The target was a bacterial FlgD/Vpr Ig-like domain-containing protein, or possibly one domain of it: MERTGEYAVRPARHRLYQNSPNPFNEKTTIRFEIPQTGLVSLCIYNVSGQLLRELMHGYRNAGCYRVTWDGRDSLGRSVASGVYFYSLKATGYRETRKMVLLR

The starting binder was a 120-residue nanobody: QVQLQESGGGLVQAGGSLRLSCAASGSISNFAAIGWYRQAPGKQRELVAAIVSDGRTGYANSVKGRFTISRDNAANTVYLQMNSLKPEDTAVYYCNVLLYNSDDDLDLYWGQGTQVTVSS

Backbone model:
Amino acid sequence: MERTGEYAVRPARHRLYQNSPNPFNEKTTIRFEIPQTGLVSLCIYNVSGQLLRELMHGYRNAGCYRVTWDGRDSLGRSVASGVYFYSLKATGYRETRKMVLLR
Amino acid sequence: QVQLQESGGGLVQAGGSLRLSCAASGSISNFAAIGWYRQAPGKQRELVAAIVSDGRTGYANSVKGRFTISRDNAANTVYLQMNSLKPEDTAVYYCNVLLYNSDDDLDLYWGQGTQVTVSS
Repeated sequence: MERTGEYAVRPARHRLYQNSPNPFNEKTTIRFEIPQTGLVSLCIYNVSGQLLRELMHGYRNAGCYRVTWDGRDSLGRSVASGVYFYSLKATGYRETRKMVLLR
Repeated sequence: QVQLQESGGGLVQAGGSLRLSCAASGSISNFAAIGWYRQAPGKQRELVAAIVSDGRTGYANSVKGRFTISRDNAANTVYLQMNSLKPEDTAVYYCNVLLYNSDDDLDLYWGQGTQVTVSS
């Protein structure tokens, strides 16, 4: 899990970007922006709605972030090819997007 | 808004073949991914086959060499050819489509499913 932030211009609003690359076969990067310090979580779910991985959880300063997902669940096992959801939750904000893993 | 309709399911003996179809009510030419999933009773819905916009395909290990995903752009339809069927292939099969929207996001559409039952 990789985090960046802080030294960019402070974002005016929350934003969750589409992952890149998409589709991906090994790793993908999820970017997001938060306009204020607070509790943030970024989670991966399968199409059945099961939580597979918590990529980020904790207090974060306002800023721009990049987080990498390696296609593995919380036990380190590779997940199957398919559609996955990633969900950003922050104070007063929740957004979910879709990504495609194709091995 | 796109609606998906699966057809072609049914009862077949082990070793047999079926061809599933998924017709879309609107254009899916701007797809990011199209897939077939299946769900057996008490199990998770799992990917069977997918095709992505650049033409690459992927298959679950359990179906490689037996199943083939294909599409007909003119008919706005996706197919799953299923050969050498086994009782373990018994499930409801769903098609899905991911389409790009105007905000560089993906909209996900599912069909209602079609039952495939493989008898021994």

The site combined target strand residues, including Val83, Phe85 and Glu95 to Lys98, with loop residues such as Pro23, Val47 and Leu102. Numbering is sequential along each chain, so nanobody positions follow no antibody scheme. All structures and binding outcomes here were computed, and none was tested experimentally.

At the start, the binder's framework residues Tyr37 and Trp110 lay against target Val47, and its Leu47 against Ser81 and Gly82. CDR1 reached target Val100, CDR2 met Pro23 and Leu102, and CDR3 ran along the strands. Each variant was built from the best design so far, the current lead, and compared with it.

## Variant 1: Gly58Thr

Binder Gly58, in CDR2, only grazed target Leu102. With Gly58Thr, predicted binding was greatly reduced. The threonine rested against Leu102 and hydrogen-bonded to the target's Arg103 backbone, but contacts elsewhere, including those with Val100 and Gln18, were lost. The local gain may have come with a shifted fit.

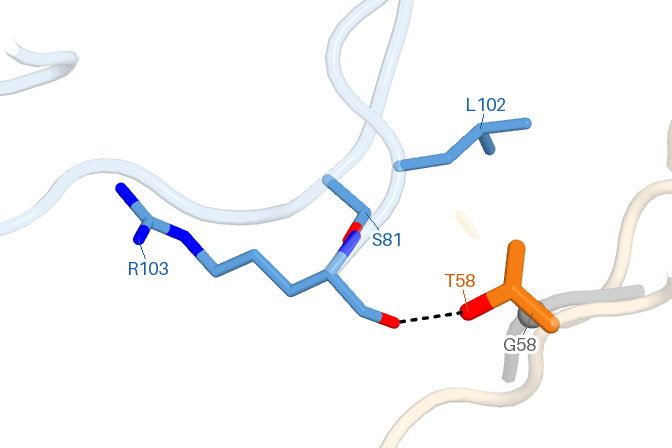
Gly58Thr beside target Ser81, Leu102 and Arg103, with the old residue gray, the new one orange and the target's residues blue. In every panel, a dashed line is a polar contact in that particular model; the description keeps to bonds found in a majority of the models.

## Variant 2: Arg56Tyr and Asp107Glu

Binder Arg56 in CDR2 brushed target Pro23 and Leu102, while Asp107 in CDR3 brushed Lys98. Substituting tyrosine and glutamate, respectively, was predicted to destabilize the complex severely. No reliable binding mode emerged, and such light original contacts do not explain why.

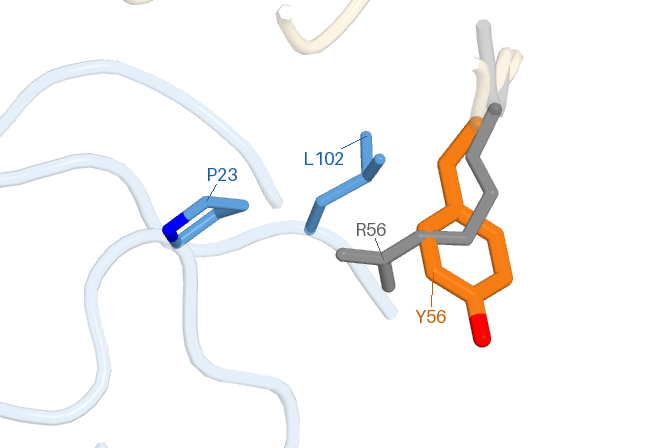
Arg56Tyr overlaid on the earlier design's pose, near target Pro23 and Leu102.

## Variant 3: Ala32Leu and Ala33Leu

Both CDR1 alanines became leucine; Ala32 had lacked a consistent partner, and Ala33 had touched target Val100. The modelled interface improved, making this the current lead. Leu32 reached Pro23 and Val100, while Leu33 kept the Val100 contact. The larger side chains probably covered this nonpolar patch more fully.

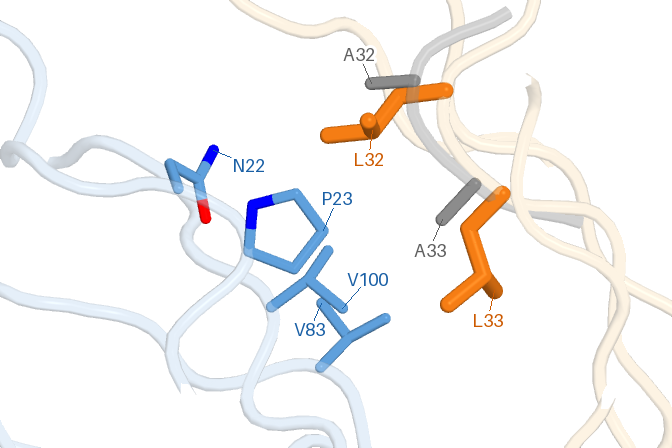
Ala32Leu and Ala33Leu with target Asn22, Pro23, Val83 and Val100.

## Variant 4: Arg56Tyr and Asp103Leu

Arg56Tyr, at the fringe of target Pro23 and Leu102, was now paired with Asp103Leu, whose aspartate had skimmed target Arg97. Predicted binding fell sharply, and the nanobody could not be placed with confidence. Tyr56 was shared with variant 2, making it a suspect, but it was never tested alone.

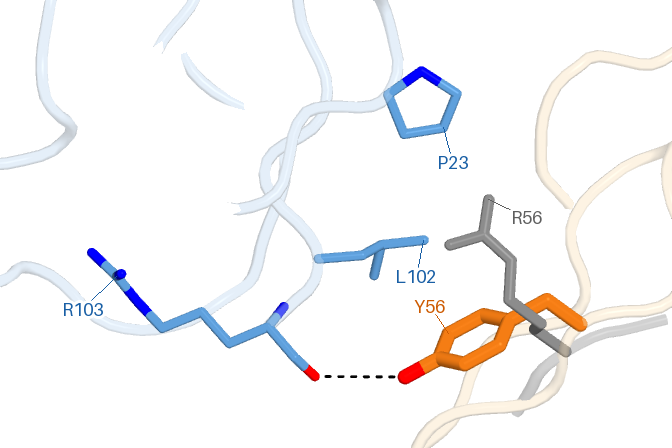
Arg56Tyr near target Pro23, Leu102 and Arg103.

## Variant 5: Leu32Val

Leu32Val shortened the CDR1 side chain lying across target Pro23 and Val100. The modelled interface deteriorated markedly. Valine made only a glancing contact with Val100, and CDR3 lost some contacts too. Being hydrophobic was apparently insufficient without leucine's reach.

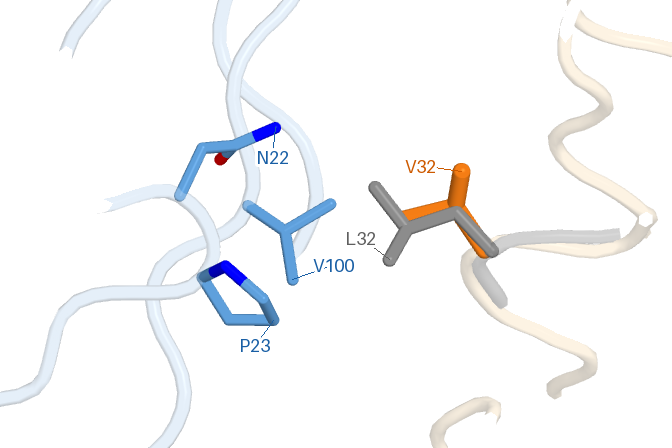
Leu32Val beside target Asn22, Pro23 and Val100.

## Variant 6: Leu108Arg

CDR3 residue Leu108, which sat against target Phe85, was changed to arginine. This was predicted to destabilize the complex greatly, leaving no dependable pose. A positive charge probably suited neither the nonpolar surface nor the nearby target Lys98.

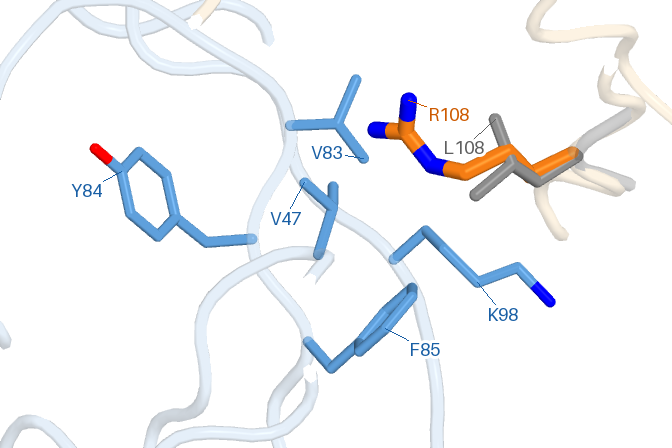
Leu108Arg overlaid on the earlier design's pose, among target Val47, Val83, Tyr84, Phe85 and Lys98.

## Variant 7: Gly58Thr and Asp104Asn

Gly58Thr, next to target Leu102, was combined with Asp104Asn, where the aspartate had lightly touched Gln18 and Arg97. Predicted binding improved, and both substitutions entered the current lead.

Thr58 grazed target Ser81, Leu102 and Arg103, and Asn104 kept the same faint contacts, so the gain has no clear structural explanation. The contrast with variant 1 could reflect Asn104, the new CDR1 leucines, or both.

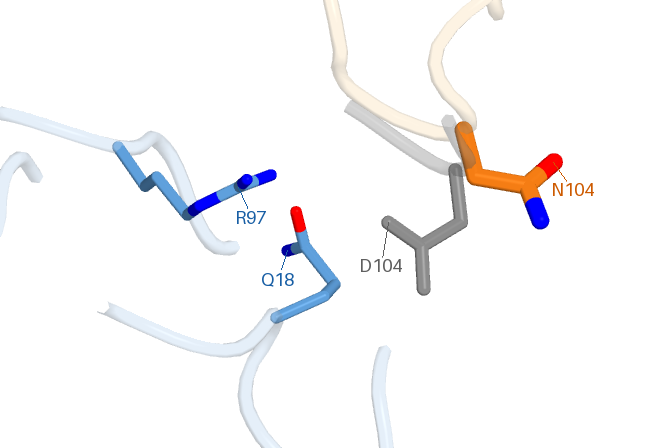
Asp104Asn near target Gln18 and Arg97.

## Variant 8: Leu98Arg

Binder Leu98, in CDR3, leaned on target Lys98. Leu98Arg caused a large reduction in predicted binding, with no trustworthy pose. Leucine can pack along the hydrocarbon stem of a lysine, whereas arginine probably brought charge into a largely nonpolar spot.

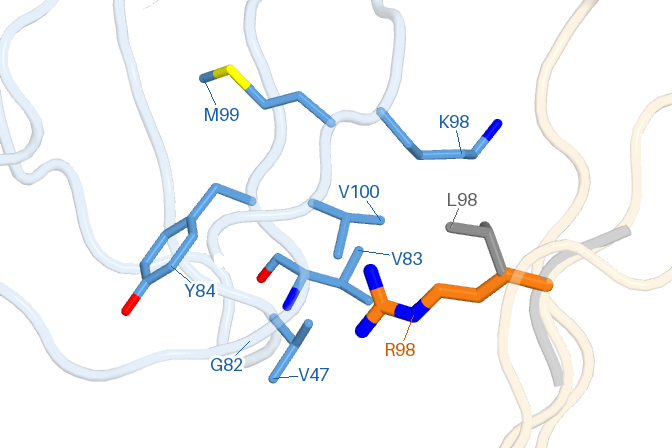
Leu98Arg overlaid on the earlier design's pose, with target residues including Val83, Lys98 and Val100.

## Variant 9: Asn104Leu

Asn104Leu replaced a CDR3 residue in marginal contact with target Gln18 and Arg97. Predicted binding was essentially unchanged, so the current lead stayed. The leucine found no lasting partner, suggesting that this side chain lay outside the core interface.

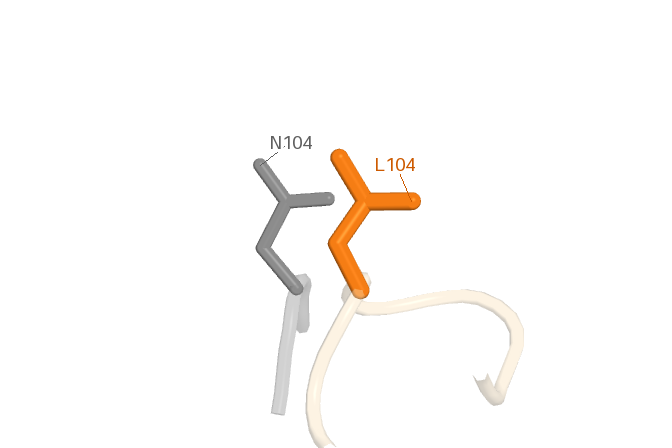
Asn104Leu, with no target residue close enough to be drawn.

## Variant 10: Thr58Asp

Binder Thr58, which skimmed target Ser81, Leu102 and Arg103, became aspartate. The modelled interface was about as good as before, and threonine was retained. Asp58 hydrogen-bonded to Ser81 and sat against Leu102. The cost of stripping water from a carboxylate may have offset the new bond.

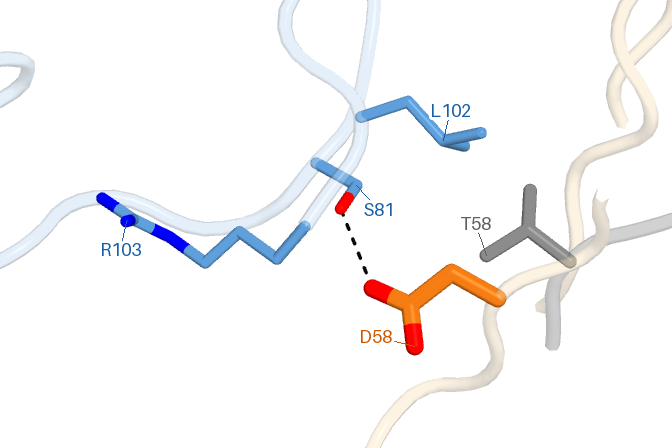
Thr58Asp beside target Ser81, Leu102 and Arg103.

## Variant 11: Arg56Ile and Leu106Ile

Isoleucine replaced both Arg56, which brushed target Leu102, and Leu106, which held target Lys98 through packing and a backbone hydrogen bond. Predicted binding dropped steeply. Ile106 preserved both interactions and added Gln18, but Ile56 had no regular contact, and binder Leu98 moved from Lys98 to Val83. Either substitution could have been responsible.

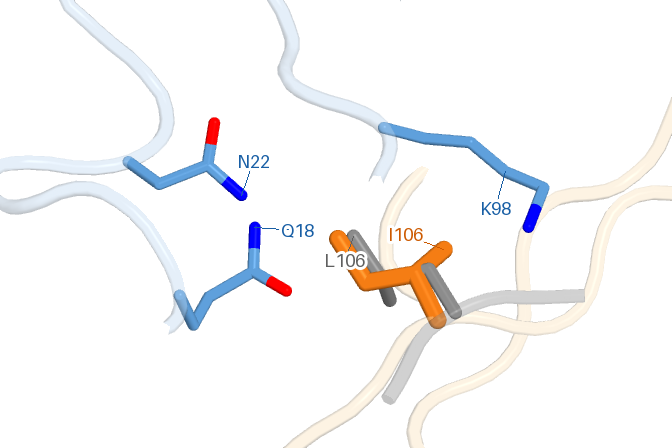
Leu106Ile with target Gln18, Asn22 and Lys98.

## Variant 12: Leu98Arg and Leu106Pro

Leu98Arg and Leu106Pro altered CDR3 leucines that both contacted target Lys98, the latter through its backbone as well. The pair was predicted to destabilize the complex heavily, and no convincing pose was found. Arg98 had done this alone, so proline's share is unknown, although it lacks the backbone NH that can donate a hydrogen bond.

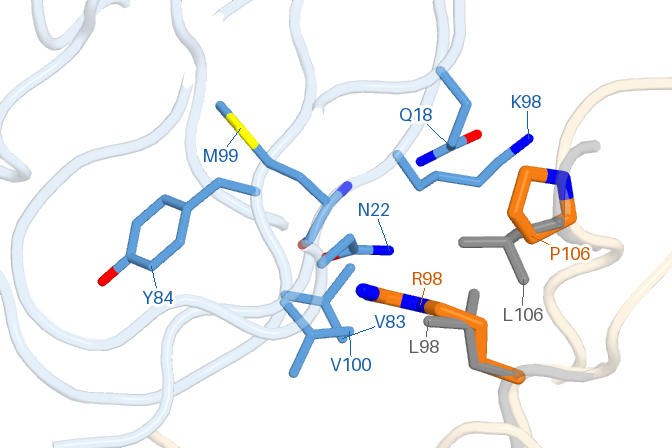
Leu98Arg and Leu106Pro overlaid on the earlier design's pose, near target Gln18, Val83, Lys98 and Val100.

## Variant 13: Asn104Leu and Leu108Met

Asn104Leu, on the periphery by target Gln18 and Arg97, accompanied Leu108Met, whose leucine had contacted Phe85 and Lys98. Predicted binding held roughly level, and neither was adopted. Leu104 again had no stable partner, while Met108 covered Val83, Phe85 and Lys98. A flexible nonpolar side chain seemed an adequate stand-in for leucine.

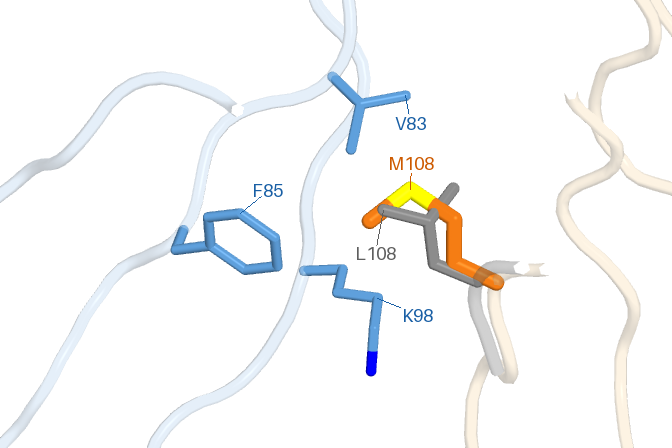
Leu108Met against target Val83, Phe85 and Lys98.

## Variant 14: Leu98Glu

Leu98Glu put an acid in place of the binder leucine resting on target Lys98. The modelled interface deteriorated badly, with no credible pose despite the opportunity for a salt bridge. Since both charges fared poorly here, the position probably depended on nonpolar packing.

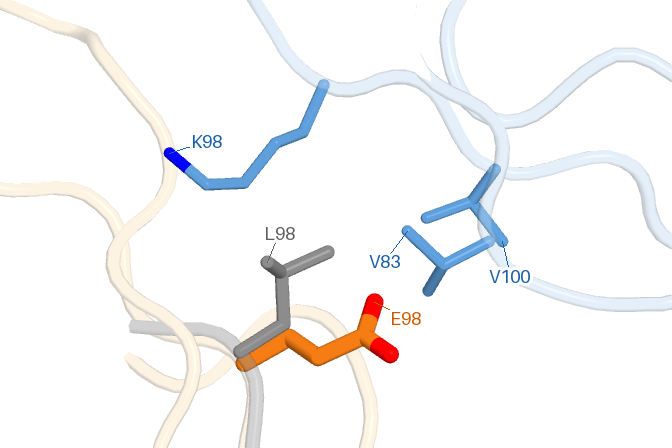
Leu98Glu near target Val83, Lys98 and Val100.

## Variant 15: Leu32Tyr and Arg56Asn

Leu32Tyr enlarged the residue covering target Pro23 and Val100, and Arg56Asn shortened the one grazing Leu102. Predicted binding was much reduced. Tyr32 kept leucine's partners and added hydrogen bonds to target Asn22, but Asn56 made no persistent contact, and binder Leu98 and Leu106 lost their packing against Lys98. The ring may have displaced the binder, or losing Arg56 may have mattered.

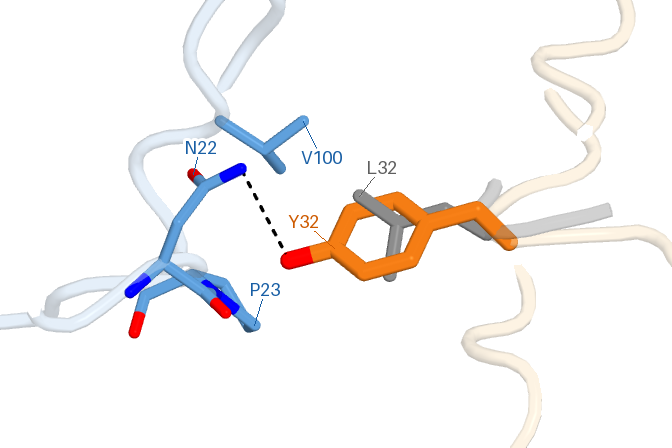
Leu32Tyr with target Asn22, Pro23 and Val100.

## Variant 16: Asp105Arg

CDR3 residue Asp105 formed a salt bridge with target Arg97 while sitting near the like-charged Glu95. Reversing its charge with Asp105Arg was predicted to stabilize the complex, and this became the current lead.

Arg105 formed a salt bridge with Glu95, hydrogen-bonded to the Thr96 backbone and lay along Arg97. It too had a like-charged neighbor, now Arg97, but the longer side chain's added bonding and packing probably tipped the balance.

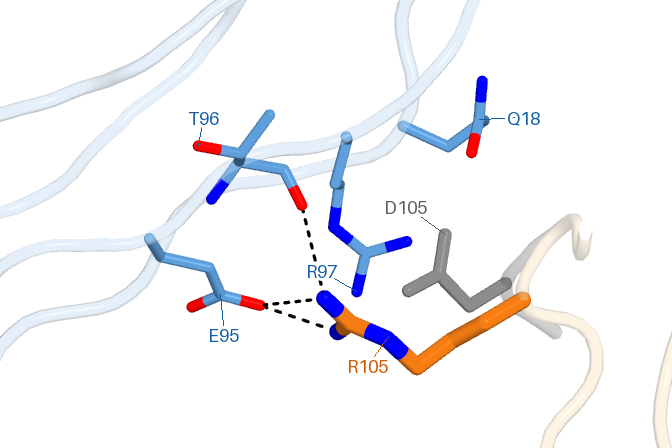
Asp105Arg with target Gln18, Glu95, Thr96 and Arg97.

## Variant 17: Leu32Ala and Val52Leu

Leu32Ala trimmed the side chain on target Pro23 and Val100, while Val52Leu enlarged a CDR2 residue touching Leu102. Predicted binding was reduced. Leu52 simply kept the Leu102 contact, and Ala32 no longer engaged the target. The uncovered patch was the likelier cause, consistent with variant 5.

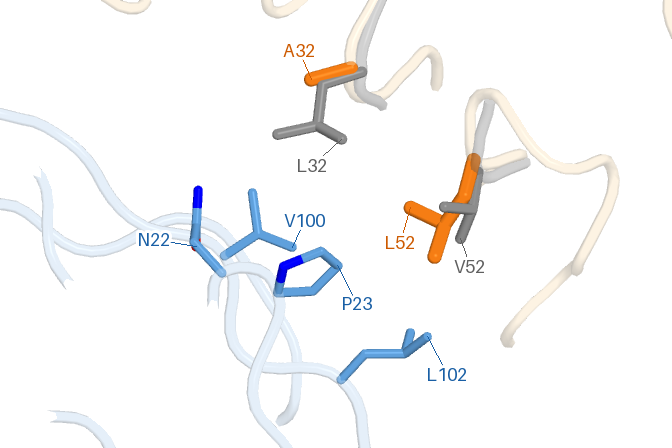
Val52Leu and Leu32Ala near target Asn22, Pro23, Val100 and Leu102.

## Variant 18: Leu32Phe and Leu108Gln

Leu32Phe changed the contact with target Pro23 and Val100, and Leu108Gln changed that with Val83, Phe85 and Lys98. The modelled interface deteriorated substantially. Phe32 kept its partners and added Asn22, whereas Gln108 retained only Lys98. Lost nonpolar packing at 108 is a plausible cause, though the ring at 32 may have contributed.

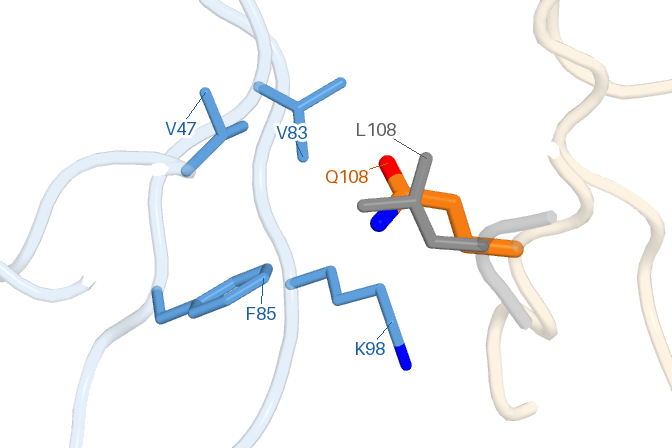
Leu108Gln among target Val47, Val83, Phe85 and Lys98.

## What this target wants from a binder

The best design was variant 16, carrying Ala32Leu, Ala33Leu, Gly58Thr, Asp104Asn and Asp105Arg. Its interface was modelled with confidence, and its predicted binding was greatly improved over the start: QVQLQESGGGLVQAGGSLRLSCAASGSISNFLLIGWYRQAPGKQRELVAAIVSDGRTTYANSVKGRFTISRDNAANTVYLQMNSLKPEDTAVYYCNVLLYNSDNRLDLYWGQGTQVTVSS

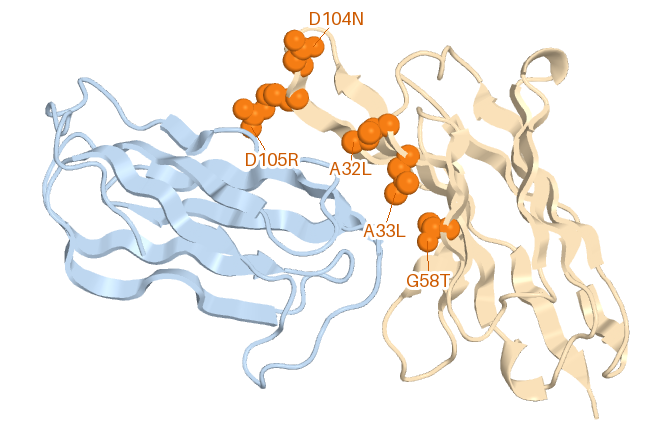
The final complex, with the target pale blue, the binder pale orange and side chains that differ from the start as orange spheres.

The predictions favor medium-sized nonpolar side chains at the core: binder Leu32 and Leu33 over the target's Pro23 and Val100 patch, Leu98 against Val83 and Lys98, and leucine or methionine at 108 against Phe85. At the charged edge, they favor arginine at 105, reaching target Glu95 and the Thr96 backbone. Binder Leu106 held target Lys98 and framework Tyr37, Leu47 and Trp110 supported the interface, though none was changed on its own. Position 104 accepted asparagine or leucine, and 58 accepted threonine or aspartate in the later background.

The predictions argue against shortening Leu32, placing either charge at 98, or putting arginine at 108. Aromatics at 32, glutamine at 108 and replacements for Arg56 also warrant caution, although these appeared only alongside other substitutions. A new hydrogen bond was a poor guide by itself, especially when nonpolar packing was lost elsewhere.